User: What is the target?

Reply: It is the septum site-determining protein MinC from Burkholderiaceae, or possibly one domain of it. MinC helps control where a bacterial cell divides.

User: Here are the sequences, with a nanobody as the binder.

Target: MAPEQASEPVPVSNQPGGQTLVIDRPLRSGQQIYAKGDLVVLAPVSHGAEIIAEGNIHIYAPLRGRALAGVHGNHDARIFCTCLEPELISIAGIYRTTENPLPADVLGKAVQIRLEEEKLMIEPLRLT

Starting nanobody: EVQLVESGGGLVQAGGSLRLSCVASGIDIKDSLLAWYRQPPGNERDWVATILLDFTVLADSVKGRFTVSRDNAKNTLYLQMNSLEPEDTATYYCWDTSSKIWGQGTLVTVSS

In silico complex, binder last:
């Protein structure tokens, strides 16, 4: 198999890109949501809750749990969050936990999270 | 430089169990996003399970039957497969998301 083409295994039974999964209820400790495409969450993600997507994740609520975008190696996936207070954020296996506390300019703020050269970049959103 | 070597495959009857191992070198698995995939004969490779730190997620088709784990001291990833069905017949691969390296695979054959 070619290494570059094999980095994003897509099952024959799945459509490329997958449909966006929308969750409009709060997620509590022990709950896990998996999206084959993008994931949109419209309610709080509590400590101990886990949201996972093969694509992007959009959270229009506090993220206090764990969010893993691009989980099968999509380095271009992004996480967008209106209130970032996470236990863990990850894109394509590059992650950050509470062991590395967030600086004040992003903690509890609206952010985008993306990879640049294998590093998570957490950037405040300019909503206006 | 990264190498992943799977083992533990074989022939097993339906309802049986196997544990697959994936020994890693060139990476430290305790910090890696690792996954198991399988390729049934004549089909595309399907995702089975993913692990990062204490986080695990399994494909719906194997939930309740398979578990993924690791032994950081041995730098080894495991897939415990219980209640095996003939549809689980496949070559199983481990995969490291960061290096984008696959192992060579281990064949599991489940007979009815």
């Amino acid at each position: 198999m070619a290494p570059e083409q094999a980095s994003e295994p897509v099952p024959v039974s799945n459509q490329p890109g997958g449909q966006t999964l929308v969750i409009d209820r709060p997620l509590r400790s022990g709950q896990q949501i998996y999206a084959k495409g993008d994931l949109v969450v419209l309610a709080p993600v509590s400590h101990g809750a886990e949201i996972i997507a093969e694509g992007n994740i959009h959270i229009y609520a506090p993220l206090r749990g764990r969010a893993l975008a691009g989980v099968h190696g999509n380095h271009d996936a992004r996480i967008f969050c209106t209130c970032l207070e996470p236990e863990l954020i990850s894109i394509a296996g590059i992650y950050r936990t509470t062991e590395n506390p967030l600086p004040a300019d992003v903690l509890g703020k609206a952010v985008q999270i993306r990879l640049e050269e294998e590093k998570l970049m957490i950037e405040p959103l300019r909503l206006t | 430089e990264v190498q992943l070597v799977e083992s533990g495959g074989g022939l097993v009857q339906a309802g049986g169990s196997l544990r697959l191992s994936c020994v890693a070198s060139g990476i430290d698995i305790k910090d890696s996003l690792l996954a198991w995939y399988r390729q049934p004969p004549g089909n595309e490779r399907d995702w089975v399970a993913t692990i990062l730190l204490d986080f695990t997620v399994l494909a719906d088709s194997v939930k309740g039957r398979f578990t993924v784990s690791r032994d950081n001291a041995k730098n080894t990833l495991y897939l415990q497969m219980n209640s095996l069905e003939p549809e689980d017949t496949a070559t199983y691969y481990c995969w490291d998301t960061s290096s984008k390296i696959w192992g060579q695979g281990t064949l599991v054959t489940v007979s009815s």

Where is the binding site?

Reply: All structures and outcomes here are computed predictions, not measurements. Numbering is sequential along each chain, with no antibody scheme.

The site consists mainly of target strands carrying Q32, Y34, E50, I52, R66, L68 and Y95, plus loops carrying H72 and G93. The nanobody's CDR2 lies against the strands, where its D54 forms a salt bridge with target R66. CDR1 meets target G93 and Y95, while framework W47 rests on target Y34 and H72.

User: Each variant is compared with its parent, the best design so far. What does F55Y do? This CDR2 phenylalanine packs against target E50, I52 and L68.

Reply: Predicted affinity decreases sharply. The pose shifts, and the tyrosine touches target E50, R66 and L88 while leaving I52 and L68. It hydrogen bonds to R66, but the salt bridge from binder D54 disappears. The hydroxyl probably draws the ring away from its hydrophobic partners, at a cost the new bond cannot repay.

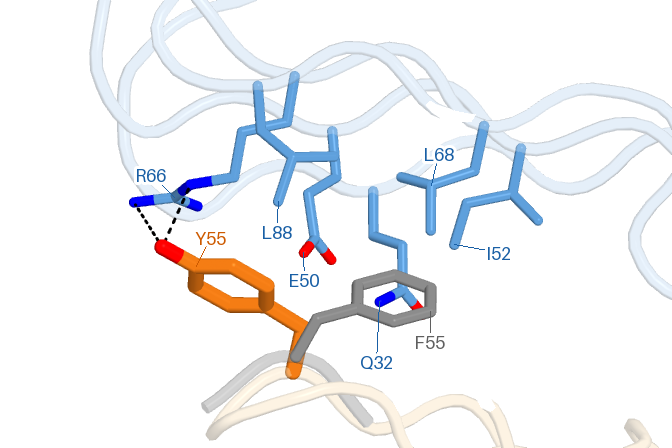
F55Y, with the old side chain in gray, the new one in orange and target residues including E50, I52, R66 and L68 in blue. Only one of the repeated predictions is pictured each time, with dashes for its possible hydrogen bonds; the text goes by what most predictions agree on, which may be fewer bonds.

User: What about L33V in CDR1, where the leucine rests on target G93?

Reply: That is expected to hurt. Valine still touches G93, but the pose moves, and binder D31 now bonds to target Y95 through its backbone instead of its side chain. A shorter side chain may have trouble reaching this loop without displacing its neighbors.

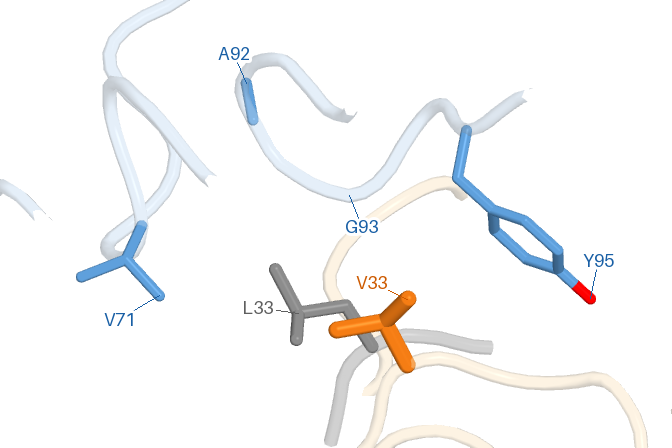
L33V beside target V71, A92, G93 and Y95.

User: S99 in CDR3 has no lasting contact with the target. How does S99R fare?

Reply: It is predicted to be beneficial, so S99R enters the parent. Arginine makes no lasting contact either, but the pose shifts: binder T97 now meets target H72, binder S98 meets target G93, and binder D31 bonds to target Y95 through its backbone. The gain seems indirect, perhaps arising from how CDR3 settles.

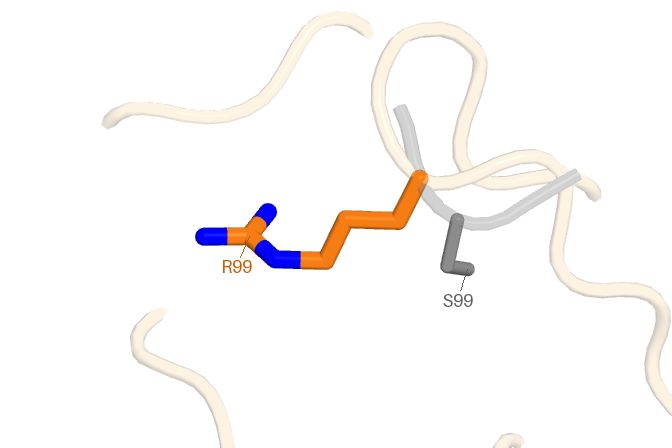
S99R, with no target residue close enough to draw.

User: And T56R? The backbone of this CDR2 threonine hydrogen bonds to target Q32.

Reply: The calculation shows no real preference, and the parent stays. The bond survives, as one might expect when the side chain takes no part in it. Binder T97 loses touch with target H72, without evident cost.

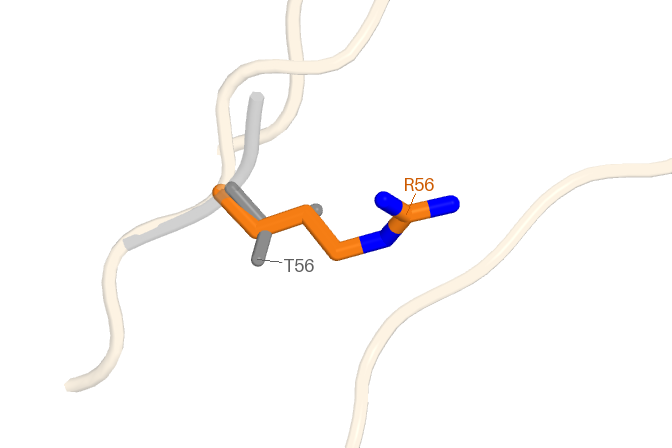
T56R, with no target residue within drawing range.

User: What happens with L33Q, replacing the leucine that lies against target G93?

Reply: Predicted affinity increases, and the parent becomes S99R+L33Q. Glutamine keeps the G93 contact and adds a hydrogen bond to the backbone of target V71. Exposed loop backbone offers polar partners that neither leucine nor valine can use with their side chains, which likely explains the advantage.

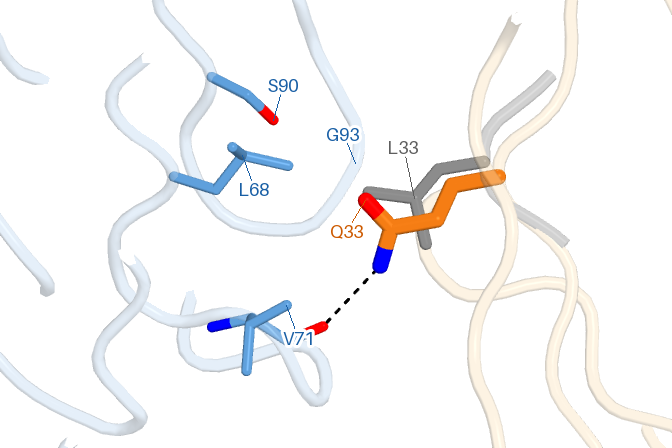
L33Q among target L68, V71, S90 and G93.

User: In this parent, CDR3 residue S98 touches target G93 and I94. What does S98A do?

Reply: It is predicted to be neutral and is not kept. Alanine touches the same residues, suggesting that the serine hydroxyl contributes little.

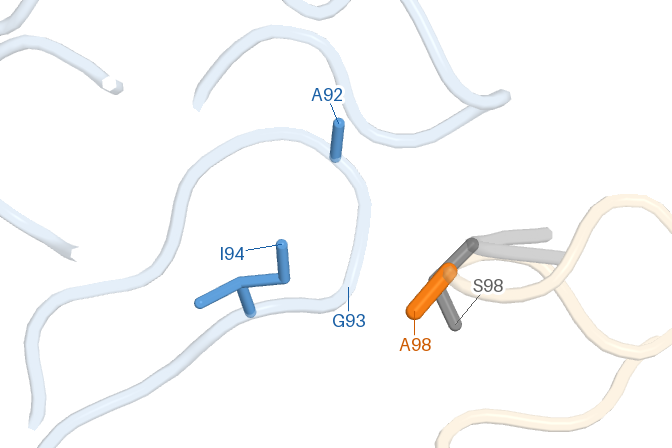
S98A next to target A92, G93 and I94.

User: What about L52T in CDR2? The leucine packs against target Y95.

Reply: The calculation disfavors it. Threonine touches target L68 as well as Y95, and the backbone of binder K30 gains a bond to Y95, but binder D54 loses its salt bridge with target R66. A smaller, more polar residue may support the surrounding CDR2 arrangement less well.

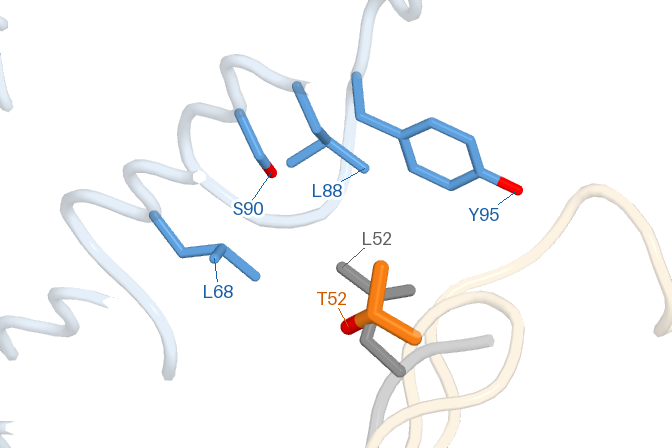
L52T with target L68, L88, S90 and Y95.

User: V57, also in CDR2, lies on target Q32 and Y34. How does V57D compare?

Reply: It is predicted to be strongly deleterious. No reliable pose emerges, so its contacts cannot be described. A plausible reason is that aspartate would have to shed water to sit against the tyrosine, with no positive charge there to compensate.

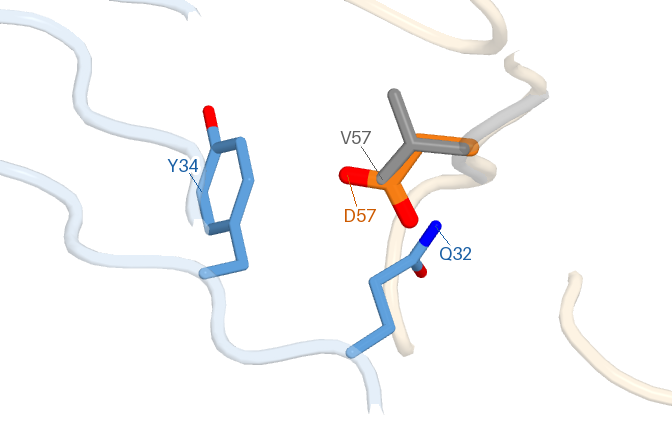
V57D laid onto the parent's pose, beside target Q32 and Y34.

User: What if the serine against target G93 and I94 grows instead, as S98M?

Reply: Predicted affinity is about the same, so serine stays. Methionine touches I94 but no longer G93, and its extra hydrophobic length brings no apparent benefit.

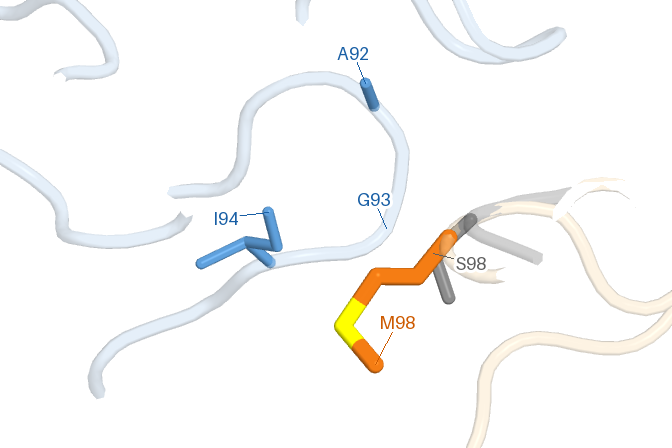
S98M alongside target A92, G93 and I94.

User: How about F55I, changing the ring that contacts target E50, I52 and L68?

Reply: This is expected to help, making the parent S99R+L33Q+F55I. Isoleucine packs against target E50, R66, L68 and L88, and the salt bridge from binder D54 remains, although binder V57 leaves target Q32. A compact, branched hydrocarbon seems to fit among the leucines and the stems of the charged side chains better than either aromatic ring.

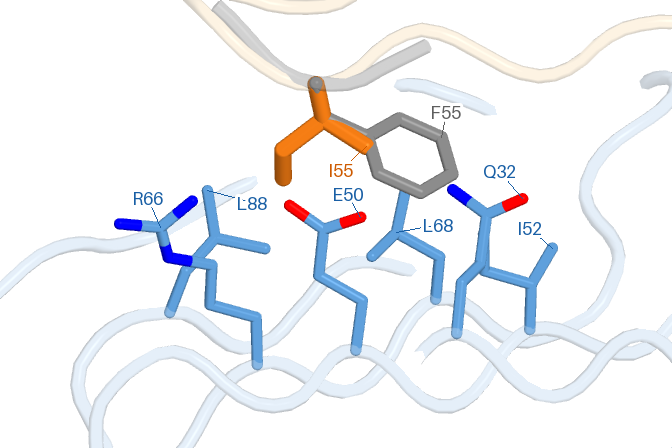
F55I surrounded by target E50, I52, R66, L68 and L88.

User: What does T56K do, at the residue whose backbone bonds to target Q32?

Reply: It is expected to make little difference and is set aside. Lysine preserves the backbone bond, just as arginine does, and its positive charge finds no steady partner.

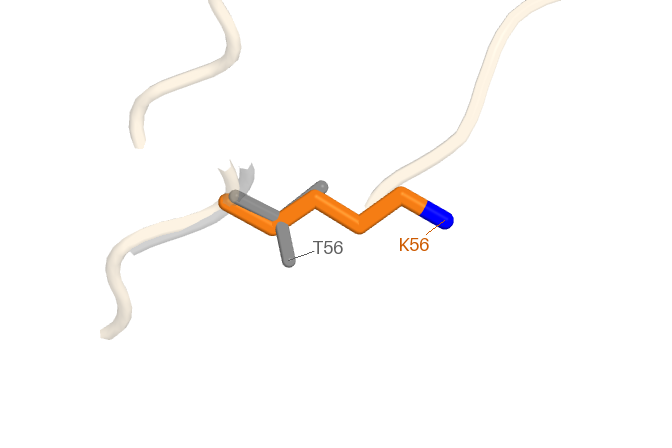
T56K, with no target residue near enough to show.

User: And S98T, again at the serine touching target G93 and I94?

Reply: The calculation neither favors nor disfavors it, so the parent holds. Threonine hydrogen bonds to the backbone of G93, but binder D31 loses its bond to target Y95, and binder T97 loses a contact with target A92. These gains and losses may cancel.

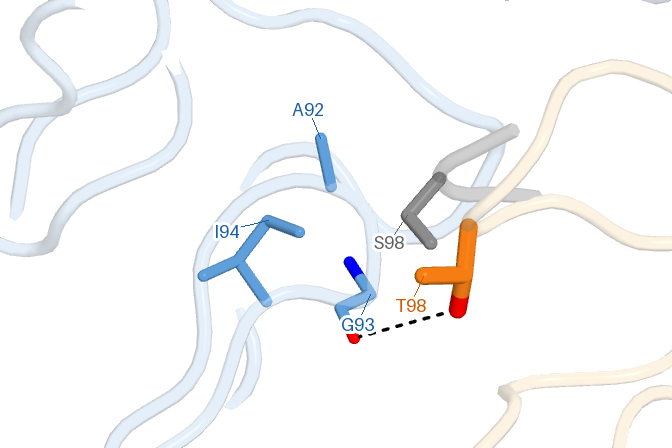
S98T near target A92, G93 and I94.

User: L53 in CDR2 leans on target Y95. What comes of L53W?

Reply: Predicted affinity hardly moves, and leucine is retained. Tryptophan leaves Y95 for target R66, L88 and T97. Meanwhile, binder D54 comes close to the similarly charged target E50, and binder D31 loses its bond to Y95. Those costs could offset the broader packing.

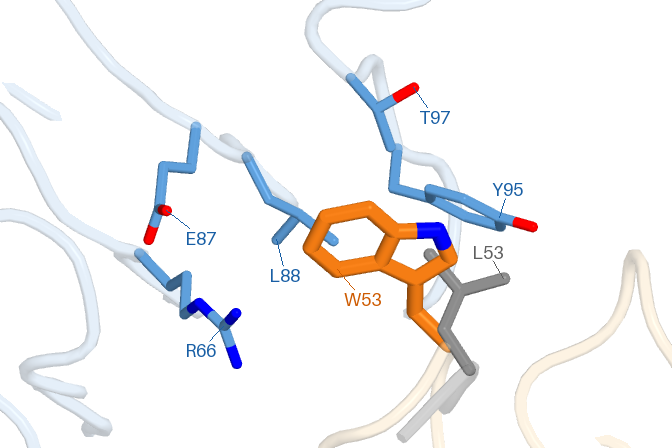
L53W with target R66, E87, L88, Y95 and T97.

User: What about D31V in CDR1? In the parent, the aspartate's backbone hydrogen bonds to target Y95.

Reply: The change is predicted to be neutral and is not carried forward. Valine makes the same backbone bond, so the negative charge appears dispensable.

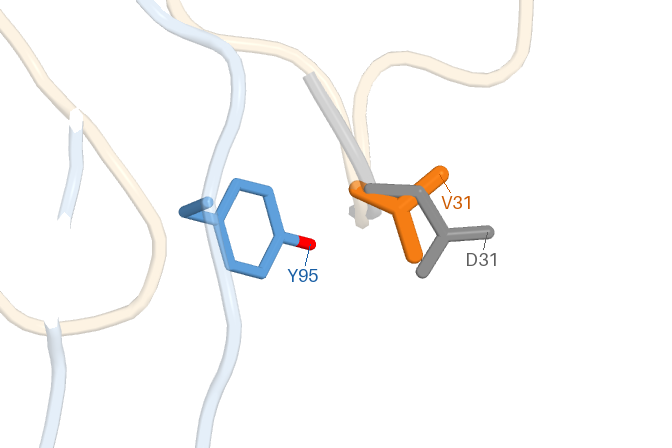
D31V beside target Y95.

User: I55 now packs against target E50, R66, L68 and L88. What does I55E do?

Reply: Predicted affinity decreases. Glutamate forms a salt bridge with target R66, but binder D54 loses its own. The new charge also sits near the negative target E50, and the contacts with L68 and L88 are gone. As with tyrosine, a polar bond to R66 seems a poor exchange for hydrophobic packing and the existing bridge.

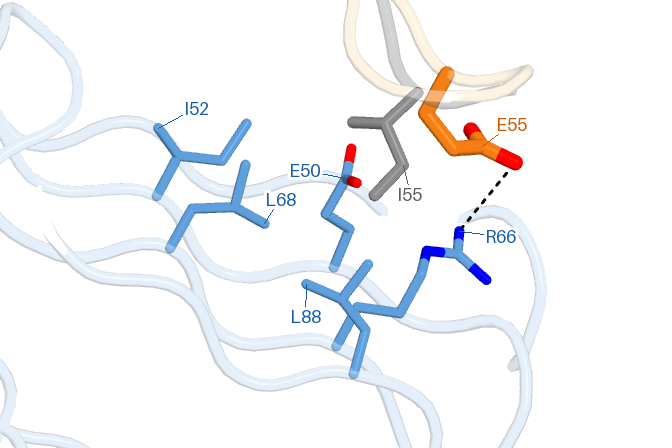
I55E amid target E50, I52, R66, L68 and L88.

User: How does L52F fare, in place of the leucine against target Y95?

Reply: It is expected to hurt. The ring reaches target L68 and S90 as well as Y95, but binder I55 loses target L88, binder V57 loses a contact with target I52, and binder D54 approaches target E50. Together with the threonine result, this suggests that leucine has the size and shape to keep its CDR2 neighbors seated.

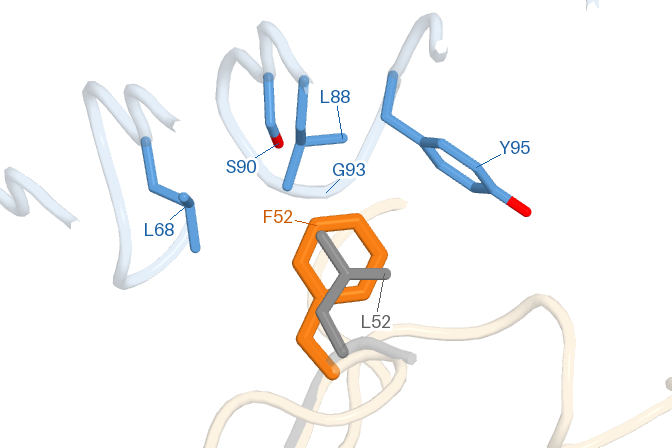
L52F against target L68, L88, S90, G93 and Y95.

User: And D28N, at a CDR1 residue with no persistent target contact?

Reply: Predicted affinity is essentially unchanged, so aspartate stays. Asparagine does not engage the target either, and the charge here seems unimportant.

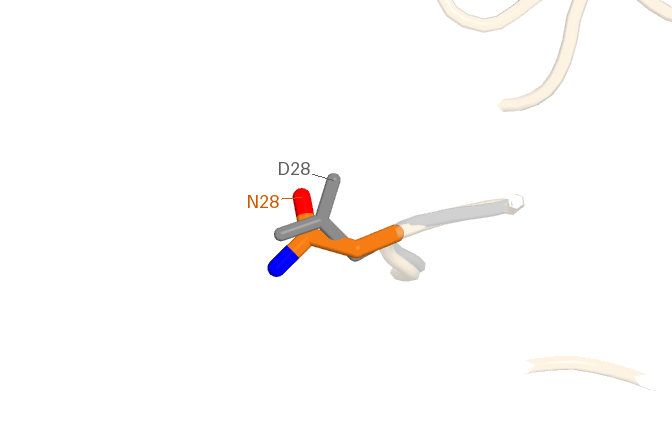
D28N, with no target residue close enough to appear.

User: Which design comes out best overall?

Reply: It is S99R+L33Q+F55I, which the calculation strongly favors over the start and models with a confident interface.

Final nanobody: EVQLVESGGGLVQAGGSLRLSCVASGIDIKDSQLAWYRQPPGNERDWVATILLDITVLADSVKGRFTVSRDNAKNTLYLQMNSLEPEDTATYYCWDTSRKIWGQGTLVTVSS

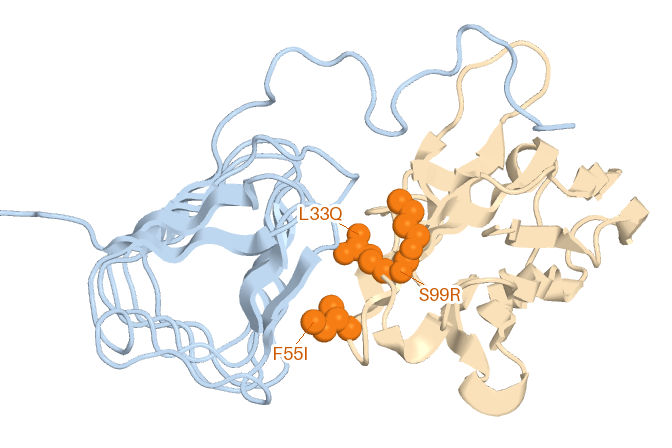
The whole final complex, with the target in pale blue, the binder in pale orange and the side chains changed by S99R+L33Q+F55I as orange spheres.

User: What does this target want from a binder?

Reply: The predictions favor a largely hydrophobic CDR2 against the target's strands. That means isoleucine at binder position 55 against target L68 and L88, leucine at binder 52 against target Y95, and valine at binder 57 against target Y34 and I52. Binder D54 pairs with target R66, and framework W47 covers target Y34 and H72, though neither is tested by substitution.

At the target's loops, the predictions favor glutamine at binder 33, which can hydrogen bond to the backbone of target V71. Arginine at binder 99 is also favored, apparently indirectly. Binder positions 31 and 56 bond through their backbones and tolerate the changes tried, as do positions 28, 53 and 98.

The changes to avoid, by these predictions, are above all aspartate at binder 57 and tyrosine at 55, followed by glutamate at 55, threonine or phenylalanine at 52, and valine at 33. Within CDR2, a new contact tends to be disfavored when it costs the neighboring packing or the salt bridge to target R66.